Side-chain substitutions in a minibinder against a TNase-like protein

The target is a TNase-like domain-containing protein from Alphaproteobacteria, and the sequence used here may be a single domain of it. Its binding site is a mostly helical surface, bordered by loop residues, where glutamines and arginines lie among hydrophobic side chains.

Target sequence: MFARHIMAICASMMIAPSAWAEEEKLPGPIPARVIRVVDGDTVTVRARIWLGQDVETSVRLSGIDTPEKRGKCEAERQAALQAEAFTAARAAPDSLVFLHDVIADKYGKRVVARILSAQGEDLGRALIAARLARPYDGGHKDGWCGN

Starting binder, 76 residues: PREVTFEEAVELVRESSGTFLARIDKDGKTKFYVLKSVDKMIDLLEKNEDGDIEVLDEVKNSNGKITFLNFHVEKQ

All structures and binding effects described here are computed, and none has been measured.

The binder meets the site with four strands. Its first two gather around target Q82: binder A22 and Y33 make backbone hydrogen bonds to this glutamine, while L21, F32 and V34 rest against it. Binder F32 also covers target Q78 and A79, and V34 reaches target L81. On the third strand, D57 forms a salt bridge with target R90 and V59 lies against the same arginine. On the fourth, F68 sits on target F86 and A89.

Each candidate carries one binder substitution and is compared with the reference, the best design up to that point.

The first candidate changes F to Y at position 20 and is predicted to strengthen binding. Neither residue at this first-strand position keeps steady contact with the target, but binder R23 gains a hydrogen bond to the backbone of target R131. Any benefit of the added hydroxyl is therefore probably indirect, perhaps a small adjustment in how the strand sits. The Y20 design becomes the reference.

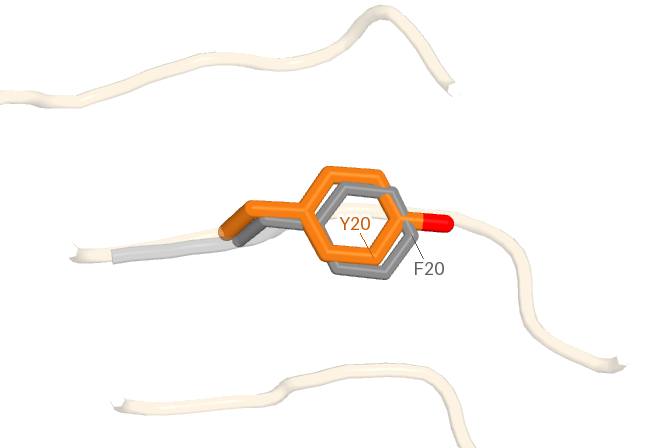
F to Y at position 20, with the old side chain in gray and the new in orange; target residues, blue in the close-ups, are too distant to be drawn here. Dashes in these pictures mark polar contacts in a single prediction; the text goes by what most predictions agree on, which may be fewer bonds.

Replacing R with K at position 23 leaves the binder less likely to bind, by the model. The first-strand arginine lies against target R131 and hydrogen-bonds to its backbone, despite their like charges. Lysine only grazes target Q82 and A130. It keeps the positive charge but apparently lacks the reach and hydrogen-bonding geometry of the guanidinium group, and R23 is retained.

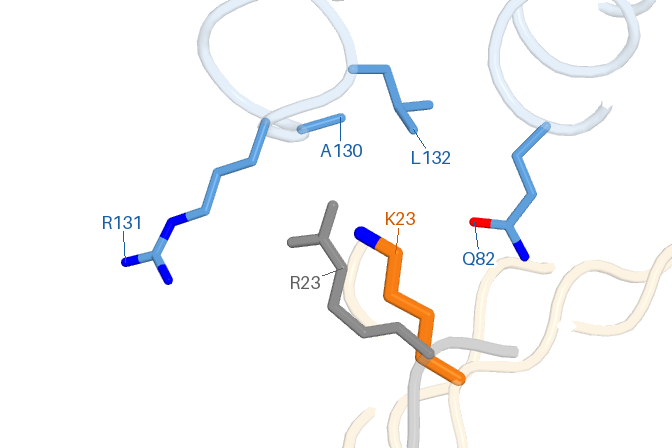
R to K at position 23, with target Q82, A130, R131 and L132.

Y to Q at position 33, on the second strand, is predicted to weaken binding. The backbone hydrogen bond to target Q82 survives, while the bond from binder R23 to target R131 disappears. Since position 33 engages the target through its main chain, the aromatic ring may matter for supporting the binder's own sheet. The tyrosine stays.

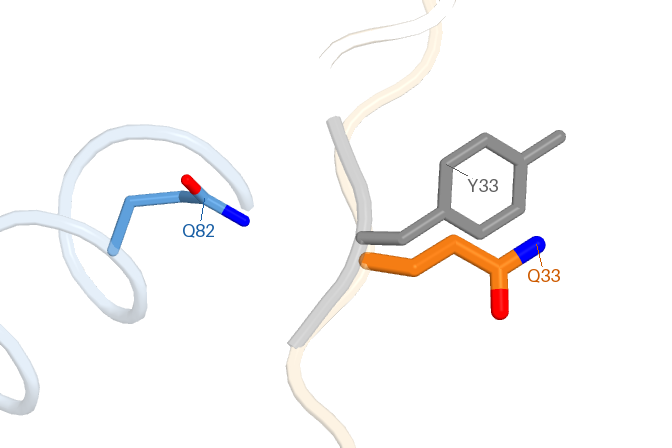
Y to Q at position 33, beside target Q82.

With F to H at position 32, predicted binding is essentially unchanged. Histidine lies against target Q78, A79 and Q82, just as phenylalanine does. This second-strand position seems to accept a more polar ring without profiting from it, and the reference keeps F32.

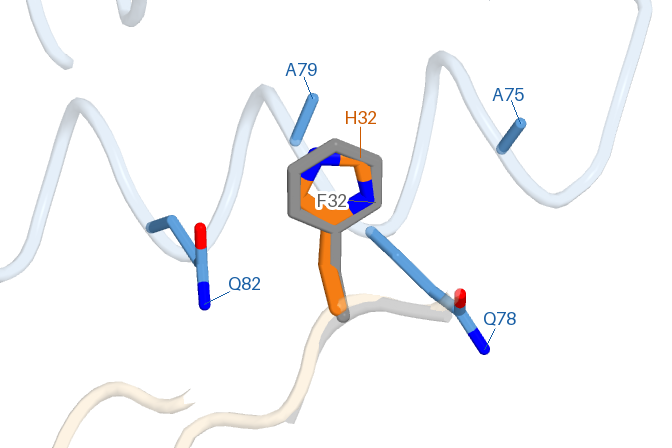
F to H at position 32, with target A75, Q78, A79 and Q82.

The next candidate, A to Q at position 22, is less likely to bind according to the model. This first-strand residue still makes its backbone hydrogen bond to target Q82, and the longer polar side chain adds no contact. Binder R23, next door, loses its bond to target R131, which may contribute to the decline. The substitution is discarded.

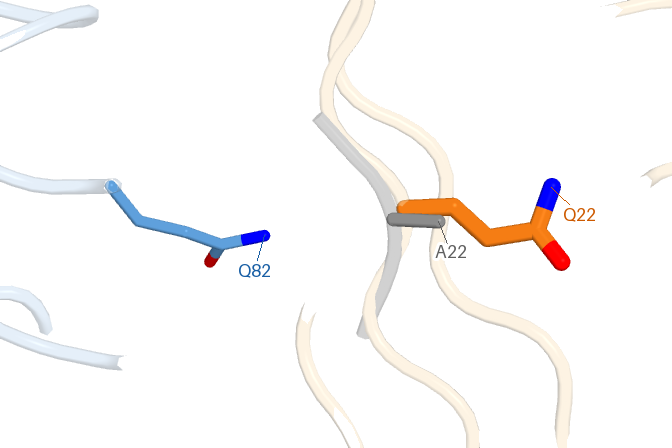
A to Q at position 22, beside target Q82.

Changing N to D at position 70 is predicted to weaken binding greatly. The asparagine, on the fourth strand, makes only glancing contact with target F86 and A130, yet with aspartate the model cannot place the binder reliably. The two side chains have nearly the same shape, so the loss of the amide's hydrogen-bond donor or the arrival of a charge beside nonpolar residues may be responsible. N70 is kept.

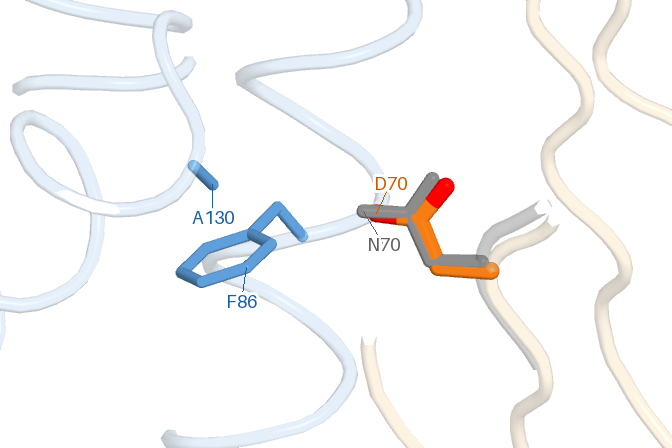
N to D at position 70, with target F86 and A130.

L to F at position 21 makes the binder far less likely to bind, by the model. Leucine reaches from the first strand to rest on target Q82, whereas the phenylalanine variant has no dependable binding geometry. A rigid ring plausibly fits poorly in the space that the branched aliphatic side chain fills, and the leucine remains.

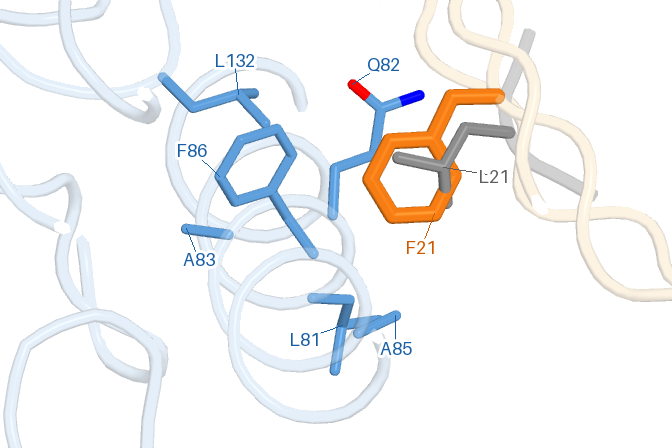
L to F at position 21, with target L81, Q82, A83, A85, F86 and L132.

When F becomes Y at position 68, predicted binding weakens sharply. The phenylalanine of the fourth strand covers target F86 and A89, and with tyrosine the placement of the binder becomes uncertain. The added hydroxyl may find neither room nor a partner on this hydrophobic patch. The reference is unchanged.

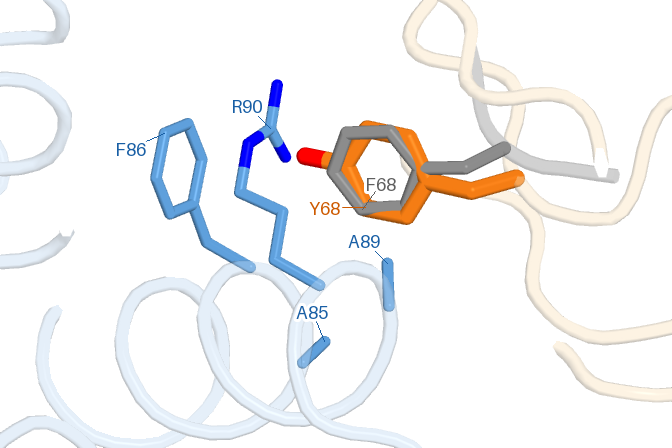
F to Y at position 68, with target A85, F86, A89 and R90.

A candidate with F to M at position 68 is also much less likely to bind in the model. It too yields no trustworthy complex, although methionine is nonpolar. Taken with the tyrosine result, this suggests that target F86 and A89 call for a side chain that is both flat and free of polar groups. F68 stays.

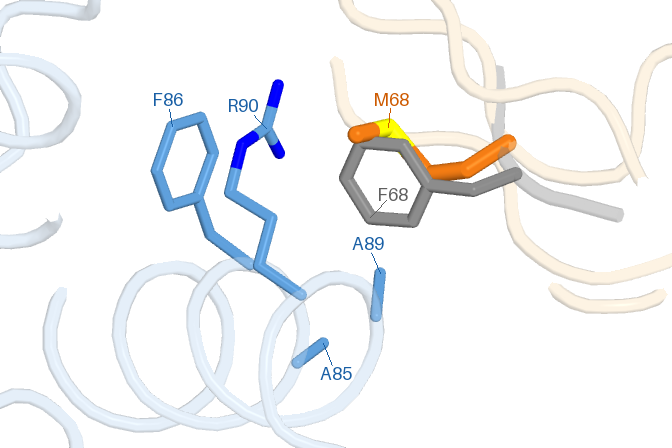
F to M at position 68, with target A85, F86, A89 and R90.

T to W at position 19 is predicted to weaken binding severely. The small threonine on the first strand just brushes target A85, and the tryptophan variant cannot be positioned with confidence. The bulky indole may hold the strand away from the target helix. Threonine is retained.

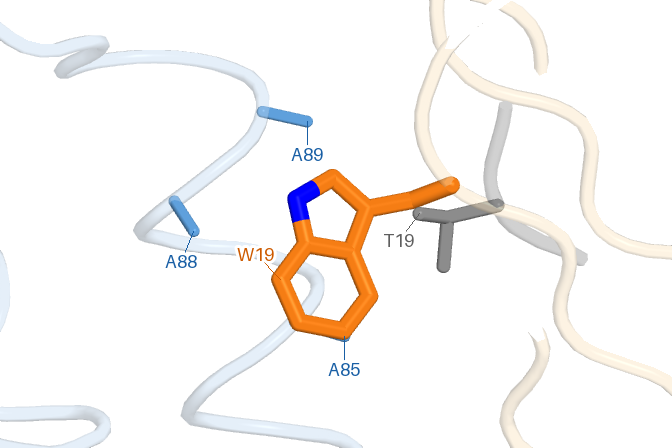
T to W at position 19, with target A85, A88 and A89.

Substituting F to M at position 32 is predicted to strengthen binding greatly. Methionine preserves the contacts with target Q78, A79 and Q82 and extends to target A75. A flexible, unbranched chain can probably follow the helix surface more closely than either ring tried here. The gain comes despite loss of the hydrogen bond between binder R23 and target R131, so that bond is not a requirement. M32 joins Y20 in the new reference.

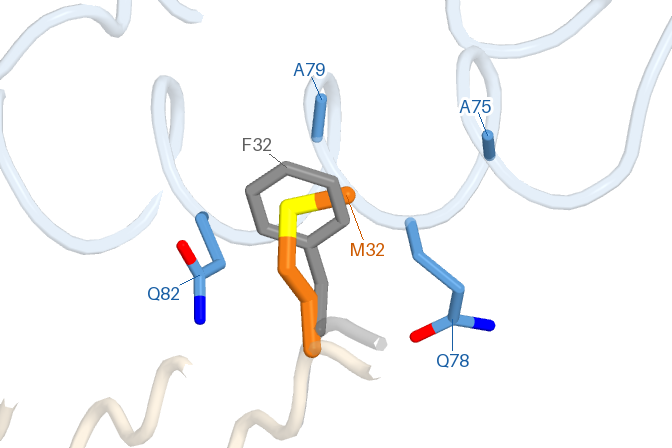
F to M at position 32, with target A75, Q78, A79 and Q82.

On this background, A to F at position 22 leaves the binder about as likely to bind, by the model. The backbone hydrogen bond to target Q82 persists, and binder M32 gains a backbone bond to target Q78 without evident benefit. The ring itself adds no contact. Its tolerance suggests that size alone does not explain the earlier glutamine result. The reference keeps alanine.

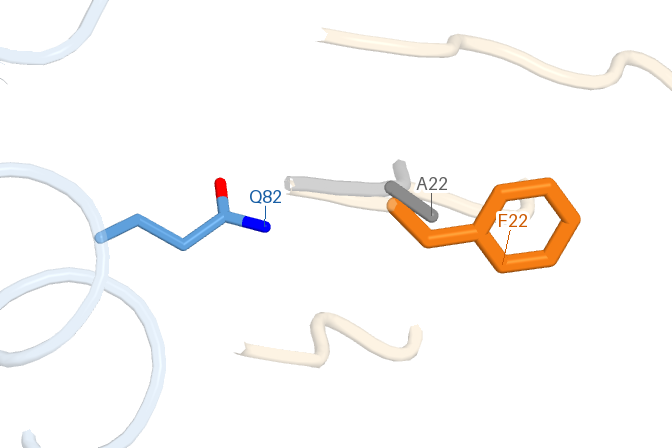
A to F at position 22, beside target Q82.

M to R at position 32 yields a candidate that is more likely to bind, by the model. Arginine gives up the contact with target A75, but still lies along Q78, A79 and Q82 and adds a hydrogen bond to Q82. It appears to combine the advantage of a long flexible chain with a polar tip suited to the glutamine. The design with Y20 and R32 is now the reference.

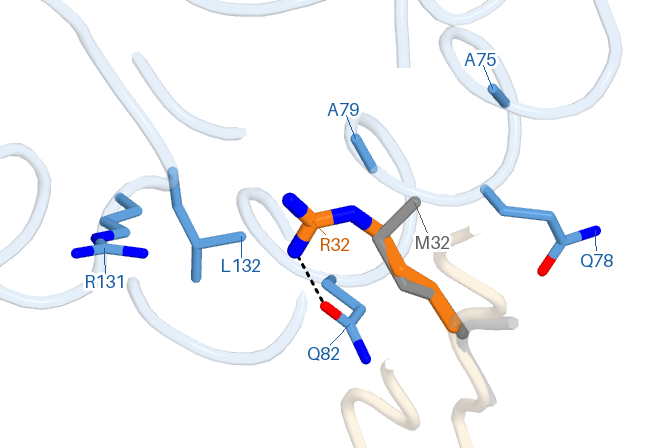
M to R at position 32, with target A75, Q78, A79, Q82, R131 and L132.

For N to A at position 70, the model predicts much weaker binding. The light contact with target F86 and A130 is gone. Elsewhere, binder F68 picks up target A85 while binder V59 loses target R90, suggesting a shift in the interface. Because uncharged alanine fares badly as well as aspartate, charge cannot be the whole explanation, and the amide itself seems to matter. N70 is again retained.

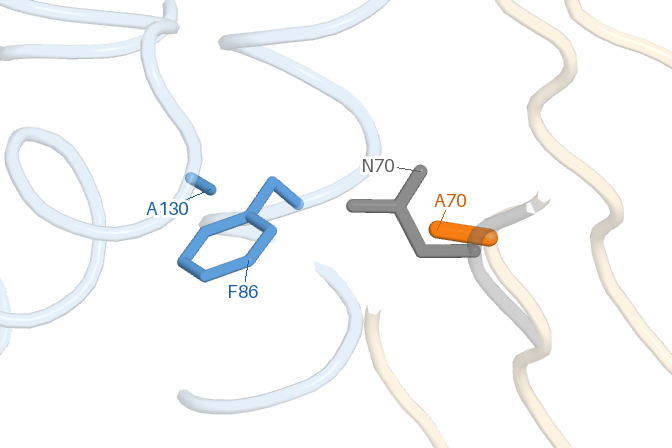
N to A at position 70, with target F86 and A130.

The candidate carrying L to H at position 21 is far less likely to bind, by the model. No reliable arrangement emerges to show what replaces the leucine's contact with target Q82. A polar ring and a nonpolar one have both now done poorly here, which points to the aliphatic shape of leucine as the useful feature. The substitution is dropped.

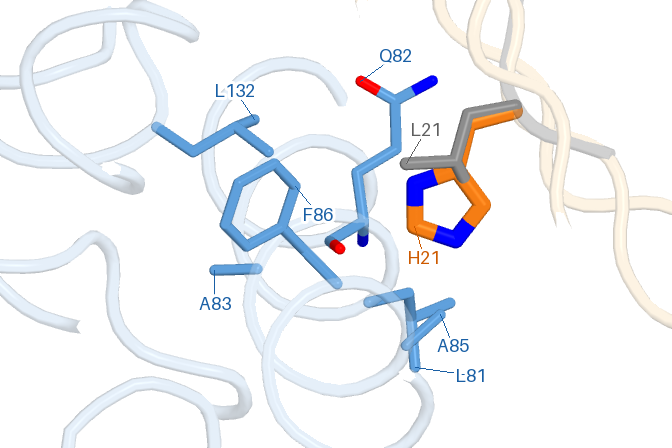
L to H at position 21, laid onto the earlier design's pose, with target L81, Q82, A83, A85, F86 and L132.

A to F at position 22, now in the presence of binder R32, makes no appreciable difference to predicted binding. As before, the backbone bond to target Q82 holds and binder residue 32 gains a backbone bond to target Q78. An additional hydrogen bond evidently need not improve a design, and A22 stays.

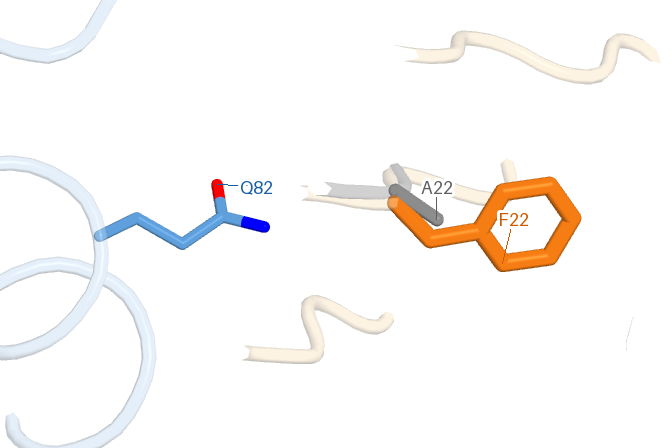
A to F at position 22 in the R32 design, beside target Q82.

Exchanging T to F at position 19 is predicted to weaken binding substantially. Phenylalanine settles against target A85, which threonine only skims, so the contacts alone do not explain the result. Together with tryptophan, it suggests that a large aromatic group here disturbs the fit or the binder's own strand. T19 remains.

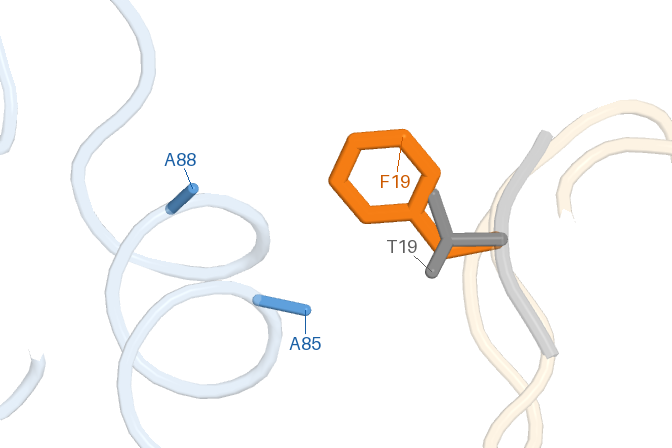
T to F at position 19, with target A85 and A88.

After Y to F at position 33, the binder is about equally likely to bind, by the model. The backbone bond to target Q82 is preserved, and binder R32 adds one to target Q78. With phenylalanine tolerated and glutamine disfavored, the ring appears to count for more than the hydroxyl. The reference keeps tyrosine.

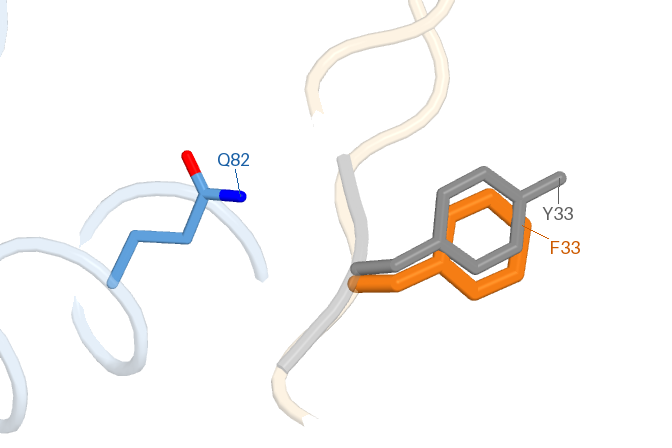
Y to F at position 33, beside target Q82.

D to E at position 57 is predicted to weaken binding markedly. Glutamate maintains the salt bridge from the third strand to target R90 and also touches target F86, but binder V59 loses its contact with R90. The extra methylene may displace the arginine, or bring a carboxylate too near the hydrophobic patch. The aspartate is kept.

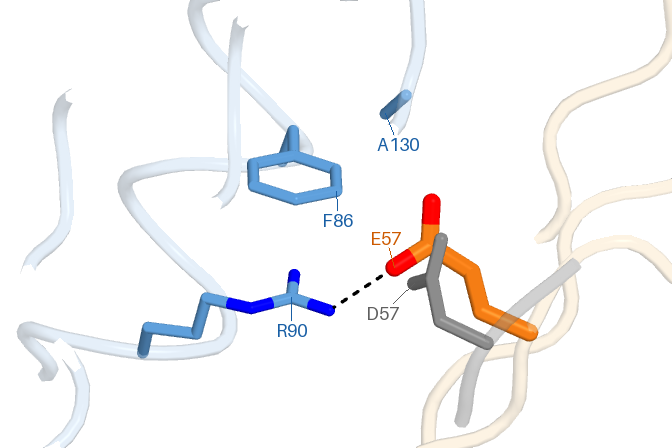
D to E at position 57, with target F86, R90 and A130.

The best design overall carries F to Y at position 20 and F to R at position 32, the latter reached through methionine. By the model it is far more likely to bind than the starting design, and its interface is predicted with confidence.

Final binder: PREVTFEEAVELVRESSGTYLARIDKDGKTKRYVLKSVDKMIDLLEKNEDGDIEVLDEVKNSNGKITFLNFHVEKQ

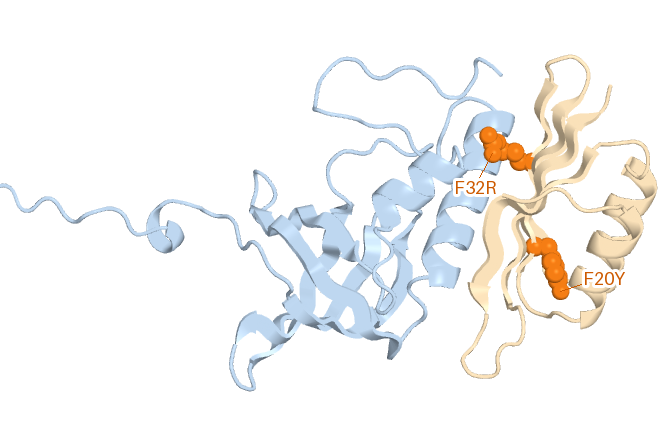
The whole final complex, with the target in pale blue, the binder in pale orange and the side chains that differ from the start as orange spheres.

The predictions favor a binder that surrounds target Q82, with backbone hydrogen bonds from positions 22 and 33 and side-chain contacts from L21, V34 and residue 32. Position 32 does best with a long flexible side chain along the target helix, preferably arginine, which also hydrogen-bonds to Q82. Position 21 favors leucine over the rings tried. Position 33 favors an aromatic residue and position 22 accepts alanine or phenylalanine, while glutamine is disfavored at both.

Across the rest of the site, the predictions favor phenylalanine at binder position 68 against target F86 and A89, and the short aspartate at position 57 paired with target R90, with binder V59 alongside. Tyrosine or methionine at 68 and glutamate at 57 are best avoided, however conservative they look. Residues with little direct contact also matter: the model prefers asparagine to aspartate or alanine at 70, threonine to large aromatics at 19, and tyrosine to phenylalanine at 20. Arginine is preferred to lysine at 23, although that comparison precedes the changes at position 32, and in the final design R23 merely lies near the like charge of target R131.